Mutating a minibinder against myocyte enhancer factor 2D

The target is myocyte enhancer factor 2D: MGRKKIQIQRITDERNKQVTFTKRKFGLMKKAYELSVLCDCEIALIIFNHANKLFQYASTDMDKVLLKYTELFAREKKHHSNTPVTRG

The starting binder is: NKIKVYIDSAEEALEELEEILREMKNGKLKNMIIIALVVLPKNGGVGPAFLIISSDGDSPEEELEMQDEMFDAGEEFLDDLIEEYEENQ

Backbone model:
């Protein structure tokens, strides 16, 4: 899965054409929904703006998607500190 | 420097997402622009992740530019995944 690195310094002159945060947010949410339907997958999208305002979308319950993702990744890793403290 | 992007680096993206989730639960969010996308395939396992984080810009104009760049990056990530799925049909 090699993706080119996003070239942040490449912002073109079009970036200032009055695109509103709200329009872009809904567009991104719509595209995330489209992916979830096409690929039959769960997806979560979290956006914070500069004013600490949170916007989120999830194909199901946001907390469930994010929790499931972190739990699955931790199990595959198998390198977290899982030494039973003991017991024995 | 002002914008950090994590694509296809699930370990790094998950570490950042876990910290963000913890800060959300604790109410300790910073003045940052953050877009995070997490994909979980139905067959289990870890799907792709995308995380982009920026600090404050130096001016309102720069902040608008950074915001636009971040949405562009998120849209590109989703577009590429959709194209990969369609190519593999």
């Amino acid at each position: 899965m090699g993706r080119k690195k996003i070239q942040i310094q490449r912002i073109t002159d079009e970036r200032n054409k009055q695109v509103t945060f709200t329009k872009r947010k809904f567009g991104l949410m719509k595209k995330a929904y489209e992916l979830s339907v096409l690929c039959d997958c769960e997806i979560a999208l979290i956006i914070f703006n500069h004013a600490n305002k949170l916007f989120q979308y999830a194909s199901t319950d946001m907390d469930k998607v994010l929790l499931k993702y972190t739990e699955l990744f931790a199990r595959e890793k198998k390198h977290h500190s899982n030494t039973p403290v003991t017991r024995g | 420097n002002k914008i950090k992007v994590y694509i296809d680096s699930a370990e790094e993206a998950l570490e950042e997402l876990e910290e963000i989730l913890r800060e959300m639960k604790n109410g300790k969010l910073k003045n940052m622009i953050i877009i995070a996308l997490v994909v979980l395939p139905k067959n289990g396992g870890v799907g792709p992740a995308f995380l982009i984080i920026s600090s404050d810009g130096d001016s309102p104009e720069e902040e608008l530019e950074m915001q636009d760049e971040m949405f562009d990056a998120g849209e590109e990530f989703l577009d590429d995944l959709i194209e990969e799925y369609e190519e593999n049909q």

All structures and binding effects described here are computed predictions, and none has been measured.

The first mutant is Gln67→Ile/Asp79→Lys, both in the binder's second helix. In the parent, Gln67 rests against target Phe21, and Asp79 forms a salt bridge with target Lys31. The mutant ranks about the same, so the parent is kept. Ile67 adds a contact with target Lys17, while Lys79 only grazes Lys31. Either both changes matter little or they offset each other.

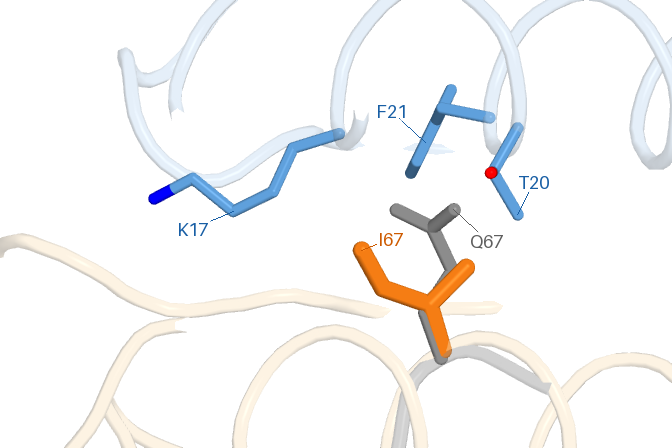
Gln67→Ile beside target Lys17, Thr20 and Phe21, with the old side chain gray, the new one orange and target residues blue. Throughout, dashed lines are the polar contacts of just the one model drawn; only those that persist from model to model count as bonds in the text.

Ile20→Val/Ala73→Asp alters one residue in each binder helix, neither in steady contact with the target. Predicted affinity is essentially unchanged. The new residues also make no lasting contact, although the binder shifts and its Lys42 loses a salt bridge to target Asp40, which therefore seems dispensable.

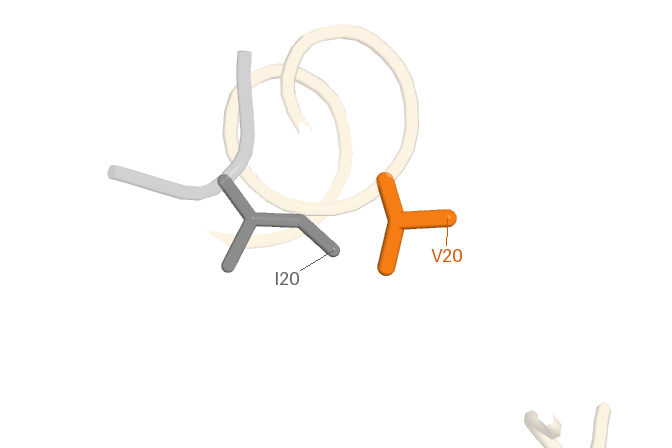
Ile20→Val, with no target residue close enough to draw.

Glu76→Phe/Tyr85→Pro changes the second helix. Binder Glu76 has no steady partner, whereas Tyr85 lies against target Leu38 and Cys39 and hydrogen-bonds to the Leu38 backbone. The pair is predicted to weaken binding. Neither new residue engages the target, and binder Ile82 also loses Leu38. Proline is the likelier cause, since it removes the aromatic ring and cannot donate a helical hydrogen bond.

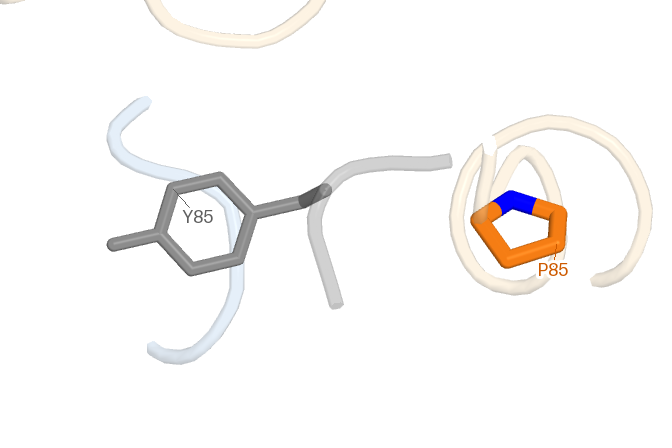
Tyr85→Pro, with no target residue near enough to show.

In Leu29→Ser/Ile33→Met, binder Leu29 is a loop residue without steady target contact, and Ile33, on the second strand, touches target His50. The mutant ranks better and becomes the parent. Ser29 makes no lasting contact, but Met33 reaches target Phe21 and Asn49. The binder resettles, bringing its Leu21, Ile35 and Val39 against target Phe73, Leu28 and Leu35, respectively. Flexible methionine may allow better hydrophobic packing, though neither mutation is tested alone.

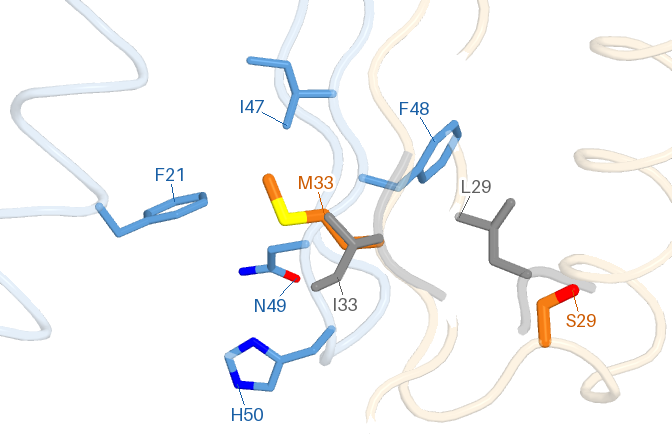
Ile33→Met and Leu29→Ser, with target Phe21, Phe48, Asn49 and His50.

Leu21→Phe/Leu37→Asn replaces two binder leucines: Leu21, in the first helix, touches target Phe73, and Leu37, on the second strand, sits against target Ile43 and Leu45. Predicted affinity decreases. Binder Phe21 finds no steady partner, Asn37 only brushes its neighbors, and binder Ile34 loses its backbone hydrogen bond to target Phe48. A polar amide probably suits the aliphatic surface of the target strand poorly.

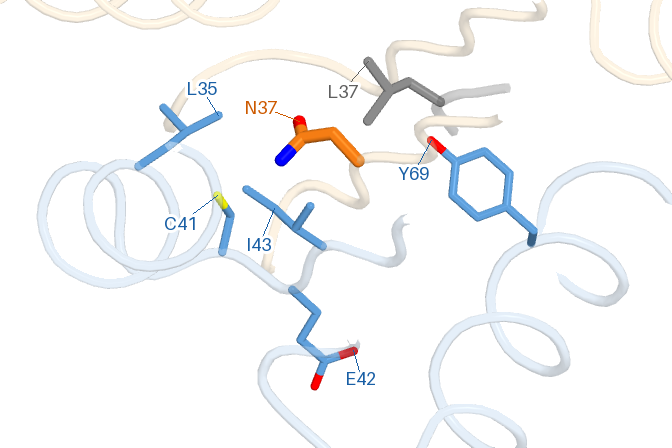
Leu37→Asn among target Leu35, Cys41, Glu42, Ile43 and Tyr69.

Next comes Ile35→Ser/Phe71→Ile. Binder Ile35 contacts target Leu28 and Ile47 from the second strand, and Phe71, in the second helix, touches both of these as well as target Phe21, Arg24 and Lys25. The mutant ranks far worse. It cannot be placed reliably on the target, so its contacts are unknown. Shrinking two side chains that share a hydrophobic patch plausibly leaves that patch unfilled.

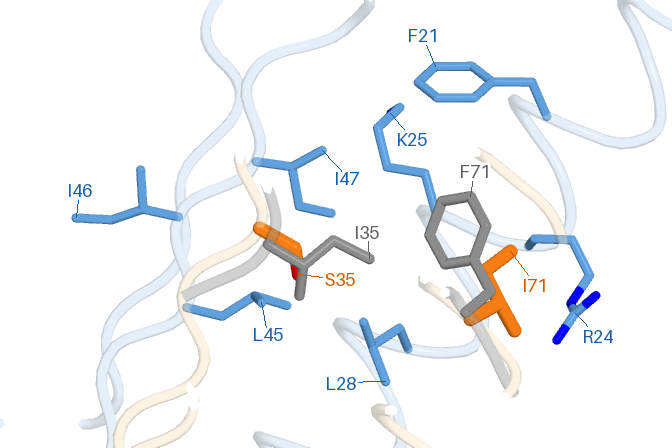
Phe71→Ile and Ile35→Ser laid onto the parent's pose, near target Phe21, Arg24, Lys25, Leu28 and Ile47.

Glu18→Lys/Ile82→Met involves both helices. Binder Glu18 skims target Phe73, Arg75 and Glu76, while Ile82 lies against target Leu35 and Cys39. Predicted binding hardly changes. Lys18 has no steady contact, and Met82 keeps both partners, suggesting that another hydrophobic side chain of similar size can serve there.

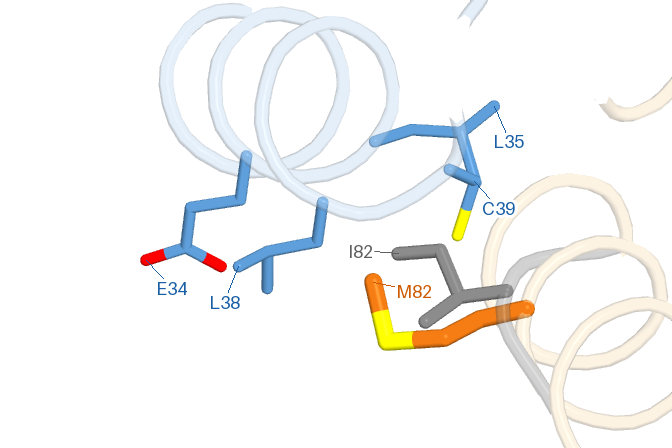
Ile82→Met beside target Glu34, Leu35, Leu38 and Cys39.

In Gly45→Asn/Gln67→Leu, the binder's loop glycine lightly touches target Cys39 and Asp40, and Gln67 meets target Phe21. The mutant ranks level with the parent. Leu67 adds target Thr20, but Asn45 makes no lasting contact, and binder Lys42 and Val46 lose backbone hydrogen bonds to the target. Losses in the loop may cancel a gain in the helix.

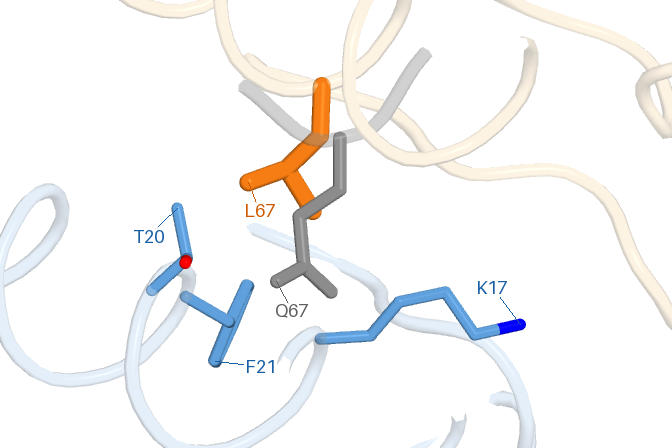
Gln67→Leu beside target Lys17, Thr20 and Phe21.

Leu40→Ile/Tyr85→Trp follows. Binder Leu40 pairs its strand backbone with target Glu42, and Tyr85 touches target Leu38 and Cys39 while hydrogen-bonding to Asp40. Predicted affinity stays about the same. Ile40 retains the pairing and adds target Lys68, Tyr69 and Leu72, whereas Trp85 keeps only Cys39. The trade appears roughly even.

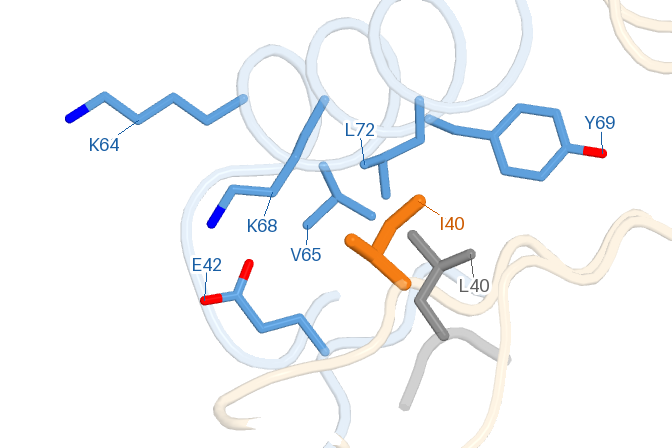
Leu40→Ile with target Glu42, Lys68, Tyr69 and Leu72.

Ile34→Trp/Asp68→Arg alters a binder strand residue that both touches and backbone-pairs with target Phe48, and a helix residue that forms a salt bridge with target Arg24. The ranking scarcely moves. Trp34 preserves both interactions, while Arg68 makes only glancing contact with Arg24. The charge reversal may be tolerated because binder Asp72 and Glu75 also pair with that arginine.

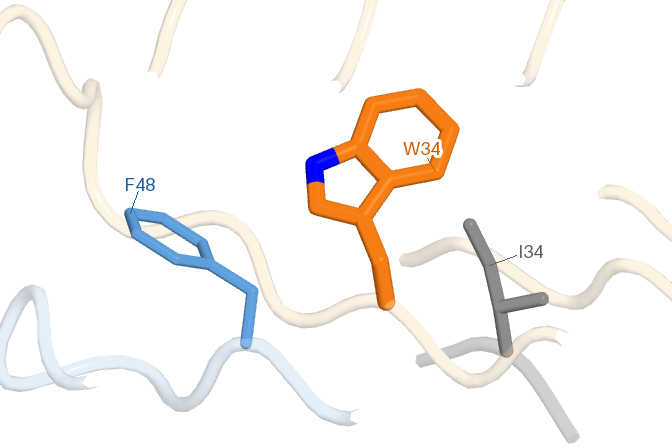
Ile34→Trp beside target Phe48.

In Ile34→Phe/Phe71→Val, binder Ile34 again starts against target Phe48, and Phe71 among target Phe21, Arg24, Lys25, Leu28 and Ile47. These mutations are predicted to weaken binding. Phe34 keeps its interactions and adds target Ile46, but Val71 reaches only Phe21 and Arg24. Since position 34 has accepted tryptophan, the short valine is the likelier problem.

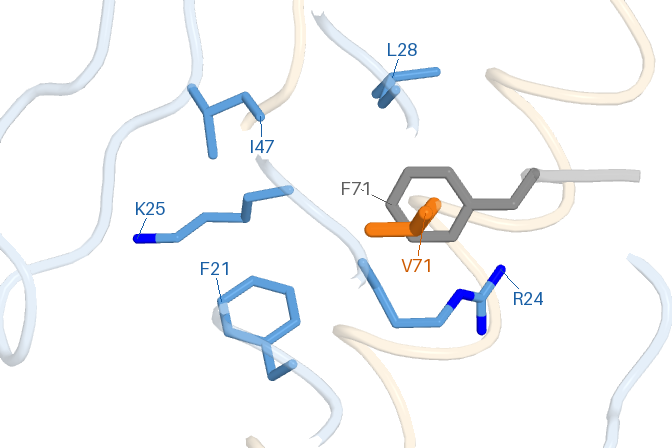
Phe71→Val among target Phe21, Arg24, Lys25, Leu28 and Ile47.

Glu18→Asp/Glu63→Phe changes a glutamate in each binder helix. Glu18 grazes target Phe73, Arg75 and Glu76, and Glu63 grazes target His50. The mutant ranks worse. Asp18 has no steady partner, while Phe63 lies against target Lys17 and His50. The binder shifts, gaining some contacts and losing others, and these do not clearly explain the result.

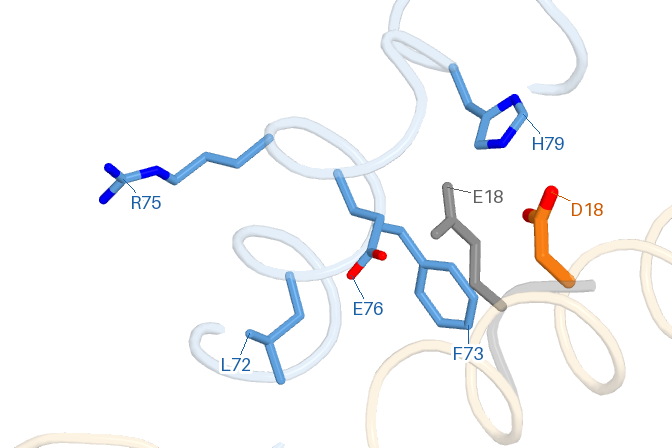
Glu18→Asp near target Leu72, Phe73, Arg75, Glu76 and His79.

Glu18→Leu/Asp68→Asn replaces the same lightly engaged glutamate along with the binder aspartate that pairs with target Arg24. Predicted affinity is little affected. Leu18 makes no lasting contact, and Asn68 hydrogen-bonds to Arg24. As with arginine at position 68, a negative charge there seems unnecessary.

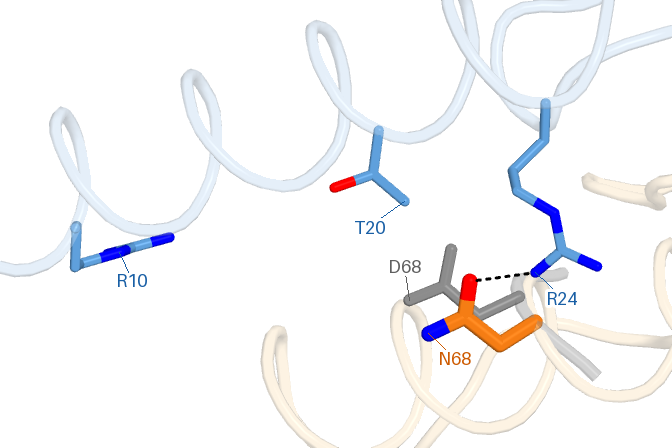
Asp68→Asn with target Arg10, Thr20 and Arg24.

In Met32→Leu/Phe71→Asp, binder Met32, on the second strand, brushes target Asn49 and His50, while Phe71 occupies the patch around target Phe21, Leu28 and Ile47. Predicted affinity decreases sharply, and no dependable model of the complex emerges. Aspartate is the probable cause: even with target Arg24 and Lys25 nearby, burying a small charged group against hydrophobic side chains is costly.

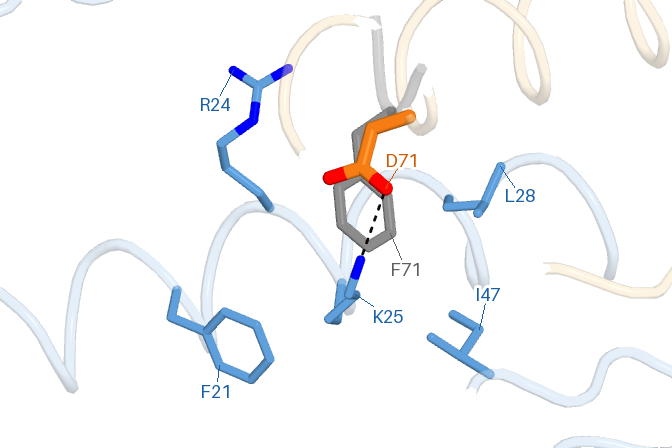
Phe71→Asp with target Phe21, Arg24, Lys25, Leu28 and Ile47.

Phe71→Met/Asp79→Asn changes the binder ring in that same patch and the aspartate that forms a salt bridge with target Lys31. The mutant ranks worse than the parent. Met71 holds target Phe21, Arg24 and Lys25 but misses Leu28 and Ile47, and Asn79 hydrogen-bonds to Lys31. The first mutant tolerated lysine at position 79, so the likelier explanation is that methionine, though hydrophobic, cannot fill the space as the ring does.

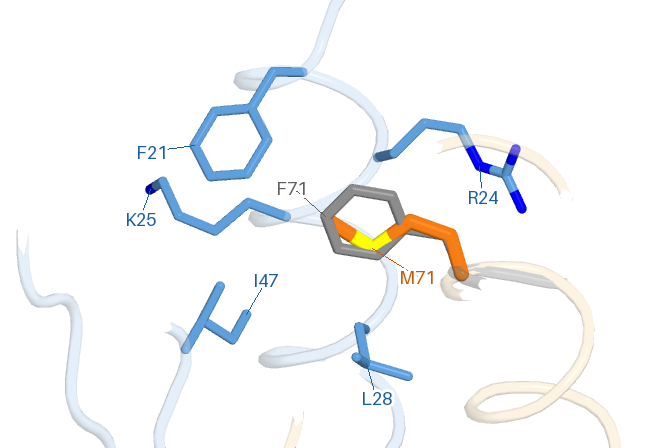
Phe71→Met among target Phe21, Arg24, Lys25, Leu28 and Ile47.

Leu21→Glu/Phe71→Val replaces the binder leucine touching target Phe73 and, again, the ring lying between target Phe21, Leu28 and Ile47. The combination is predicted to weaken binding. Binder Glu21 contacts target Leu72 and Phe73, while Val71 keeps only target Phe21 and Arg24. Valine gives the same outcome with two different companion mutations, which points to the missing ring.

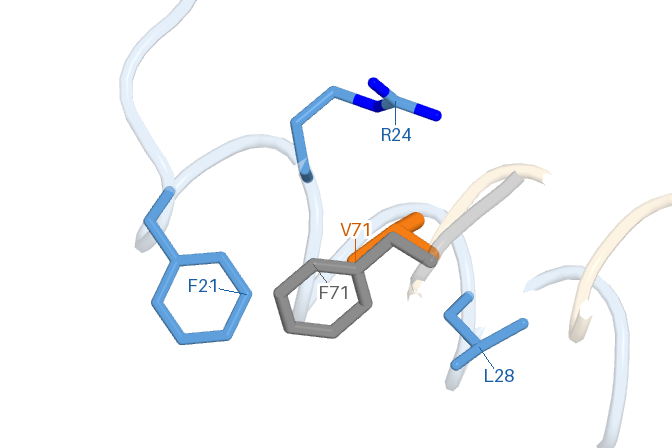
Phe71→Val beside target Phe21, Arg24 and Leu28.

In Arg22→Glu/Ile82→Met, binder Arg22 forms a salt bridge from the first helix to target Glu76, and Ile82 touches target Leu35 and Cys39. The mutant ranks about the same. Glu22 loses the bridge, and Met82 exchanges Cys39 for target Leu38 as the binder shifts. The bridge apparently contributes little, and methionine again seems acceptable at position 82.

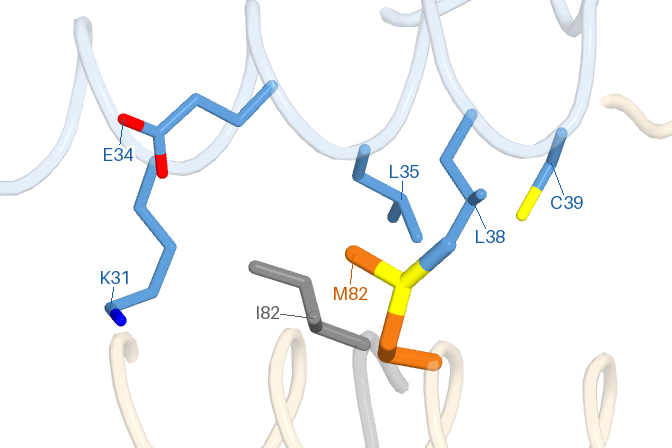
Ile82→Met with target Lys31, Glu34, Leu35, Leu38 and Cys39.

Leu14→His/Gln67→Met alters both binder helices, where Leu14 touches target Leu72 and Gln67 touches target Phe21. Predicted affinity increases, and this mutant becomes the parent. His14 makes a hydrogen bond involving the backbone with target Tyr69 and lies against Phe73, while Met67 spans target Lys17, Thr20 and Phe21. Binder Ala10 also gains contacts in the shifted pose. Methionine's reach may help, but mutants with isoleucine or leucine there brought no gain, so His14 could matter as much or more.

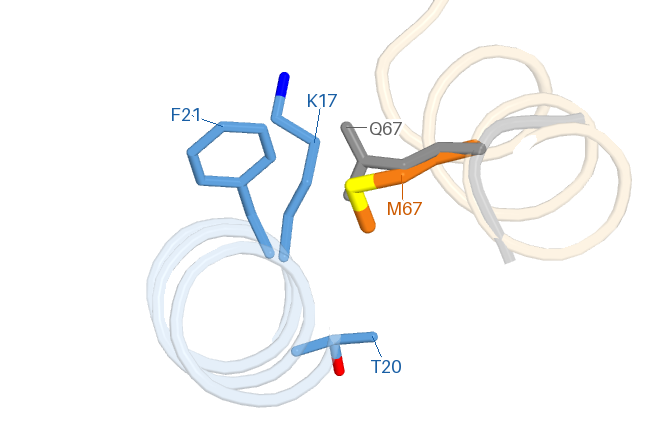
Gln67→Met beside target Lys17, Thr20 and Phe21.

Lys2→Arg/Ala10→Gly changes two binder loop residues. Lys2 has no steady partner, whereas Ala10 touches target Tyr69, Leu72 and Phe73 and makes backbone hydrogen bonds to Tyr69 and Glu76. The pair is predicted to strengthen binding and is carried forward. Neither new residue holds a target contact, but binder His14 gains a hydrogen bond to target Tyr69, and binder Leu21 and Glu23 meet target Leu66 and Phe48, respectively. Glycine may free the first helix to settle better, though the contacts at the mutated sites do not explain the gain.

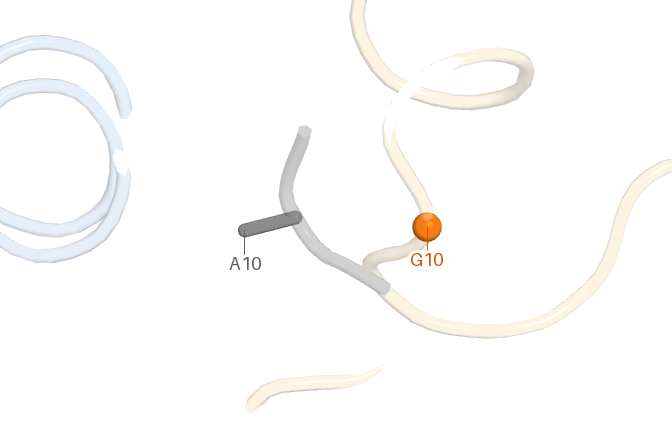
Ala10→Gly, with no target residue close enough to draw.

The best design ranks far better than the start and carries Lys2→Arg/Ala10→Gly/Leu14→His/Leu29→Ser/Ile33→Met/Gln67→Met. Its interface is predicted with confidence, and its sequence is: NRIKVYIDSGEEAHEELEEILREMKNGKSKNMMIIALVVLPKNGGVGPAFLIISSDGDSPEEELEMMDEMFDAGEEFLDDLIEEYEENQ

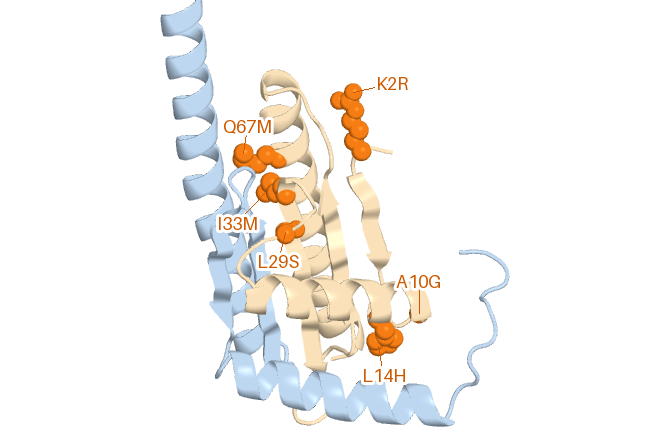
The final complex, with the target pale blue, the binder pale orange and side chains that differ from the start as orange spheres.

Against this target, the predictions most clearly favor phenylalanine at binder position 71, where it reaches target Phe21, Leu28 and Ile47 together. Every mutant with isoleucine, valine, methionine or aspartate there ranks worse. They also favor a binder strand whose residues 34, 36, 38 and 40 pair with the target backbone, with hydrophobic side chains at 35, 37 and 39. Small polar replacements at 35 and 37 appear only in mutants predicted to bind more weakly.

Along the second helix, the models favor a hydrophobic residue at 82 against target Leu35 and an aromatic residue, rather than proline, at 85 against target Cys39. Acidic binder residues face target Arg24 and Lys31, but the individual salt bridges from 68 and 79 appear expendable. The predicted gains come with methionines at 33 and 67 around target Phe21, histidine at 14 against target Tyr69 and Phe73, and the loop residues Arg2, Gly10 and Ser29 of the binder. These arrive in pairs, so the predictions support the combinations without singling out any one mutation.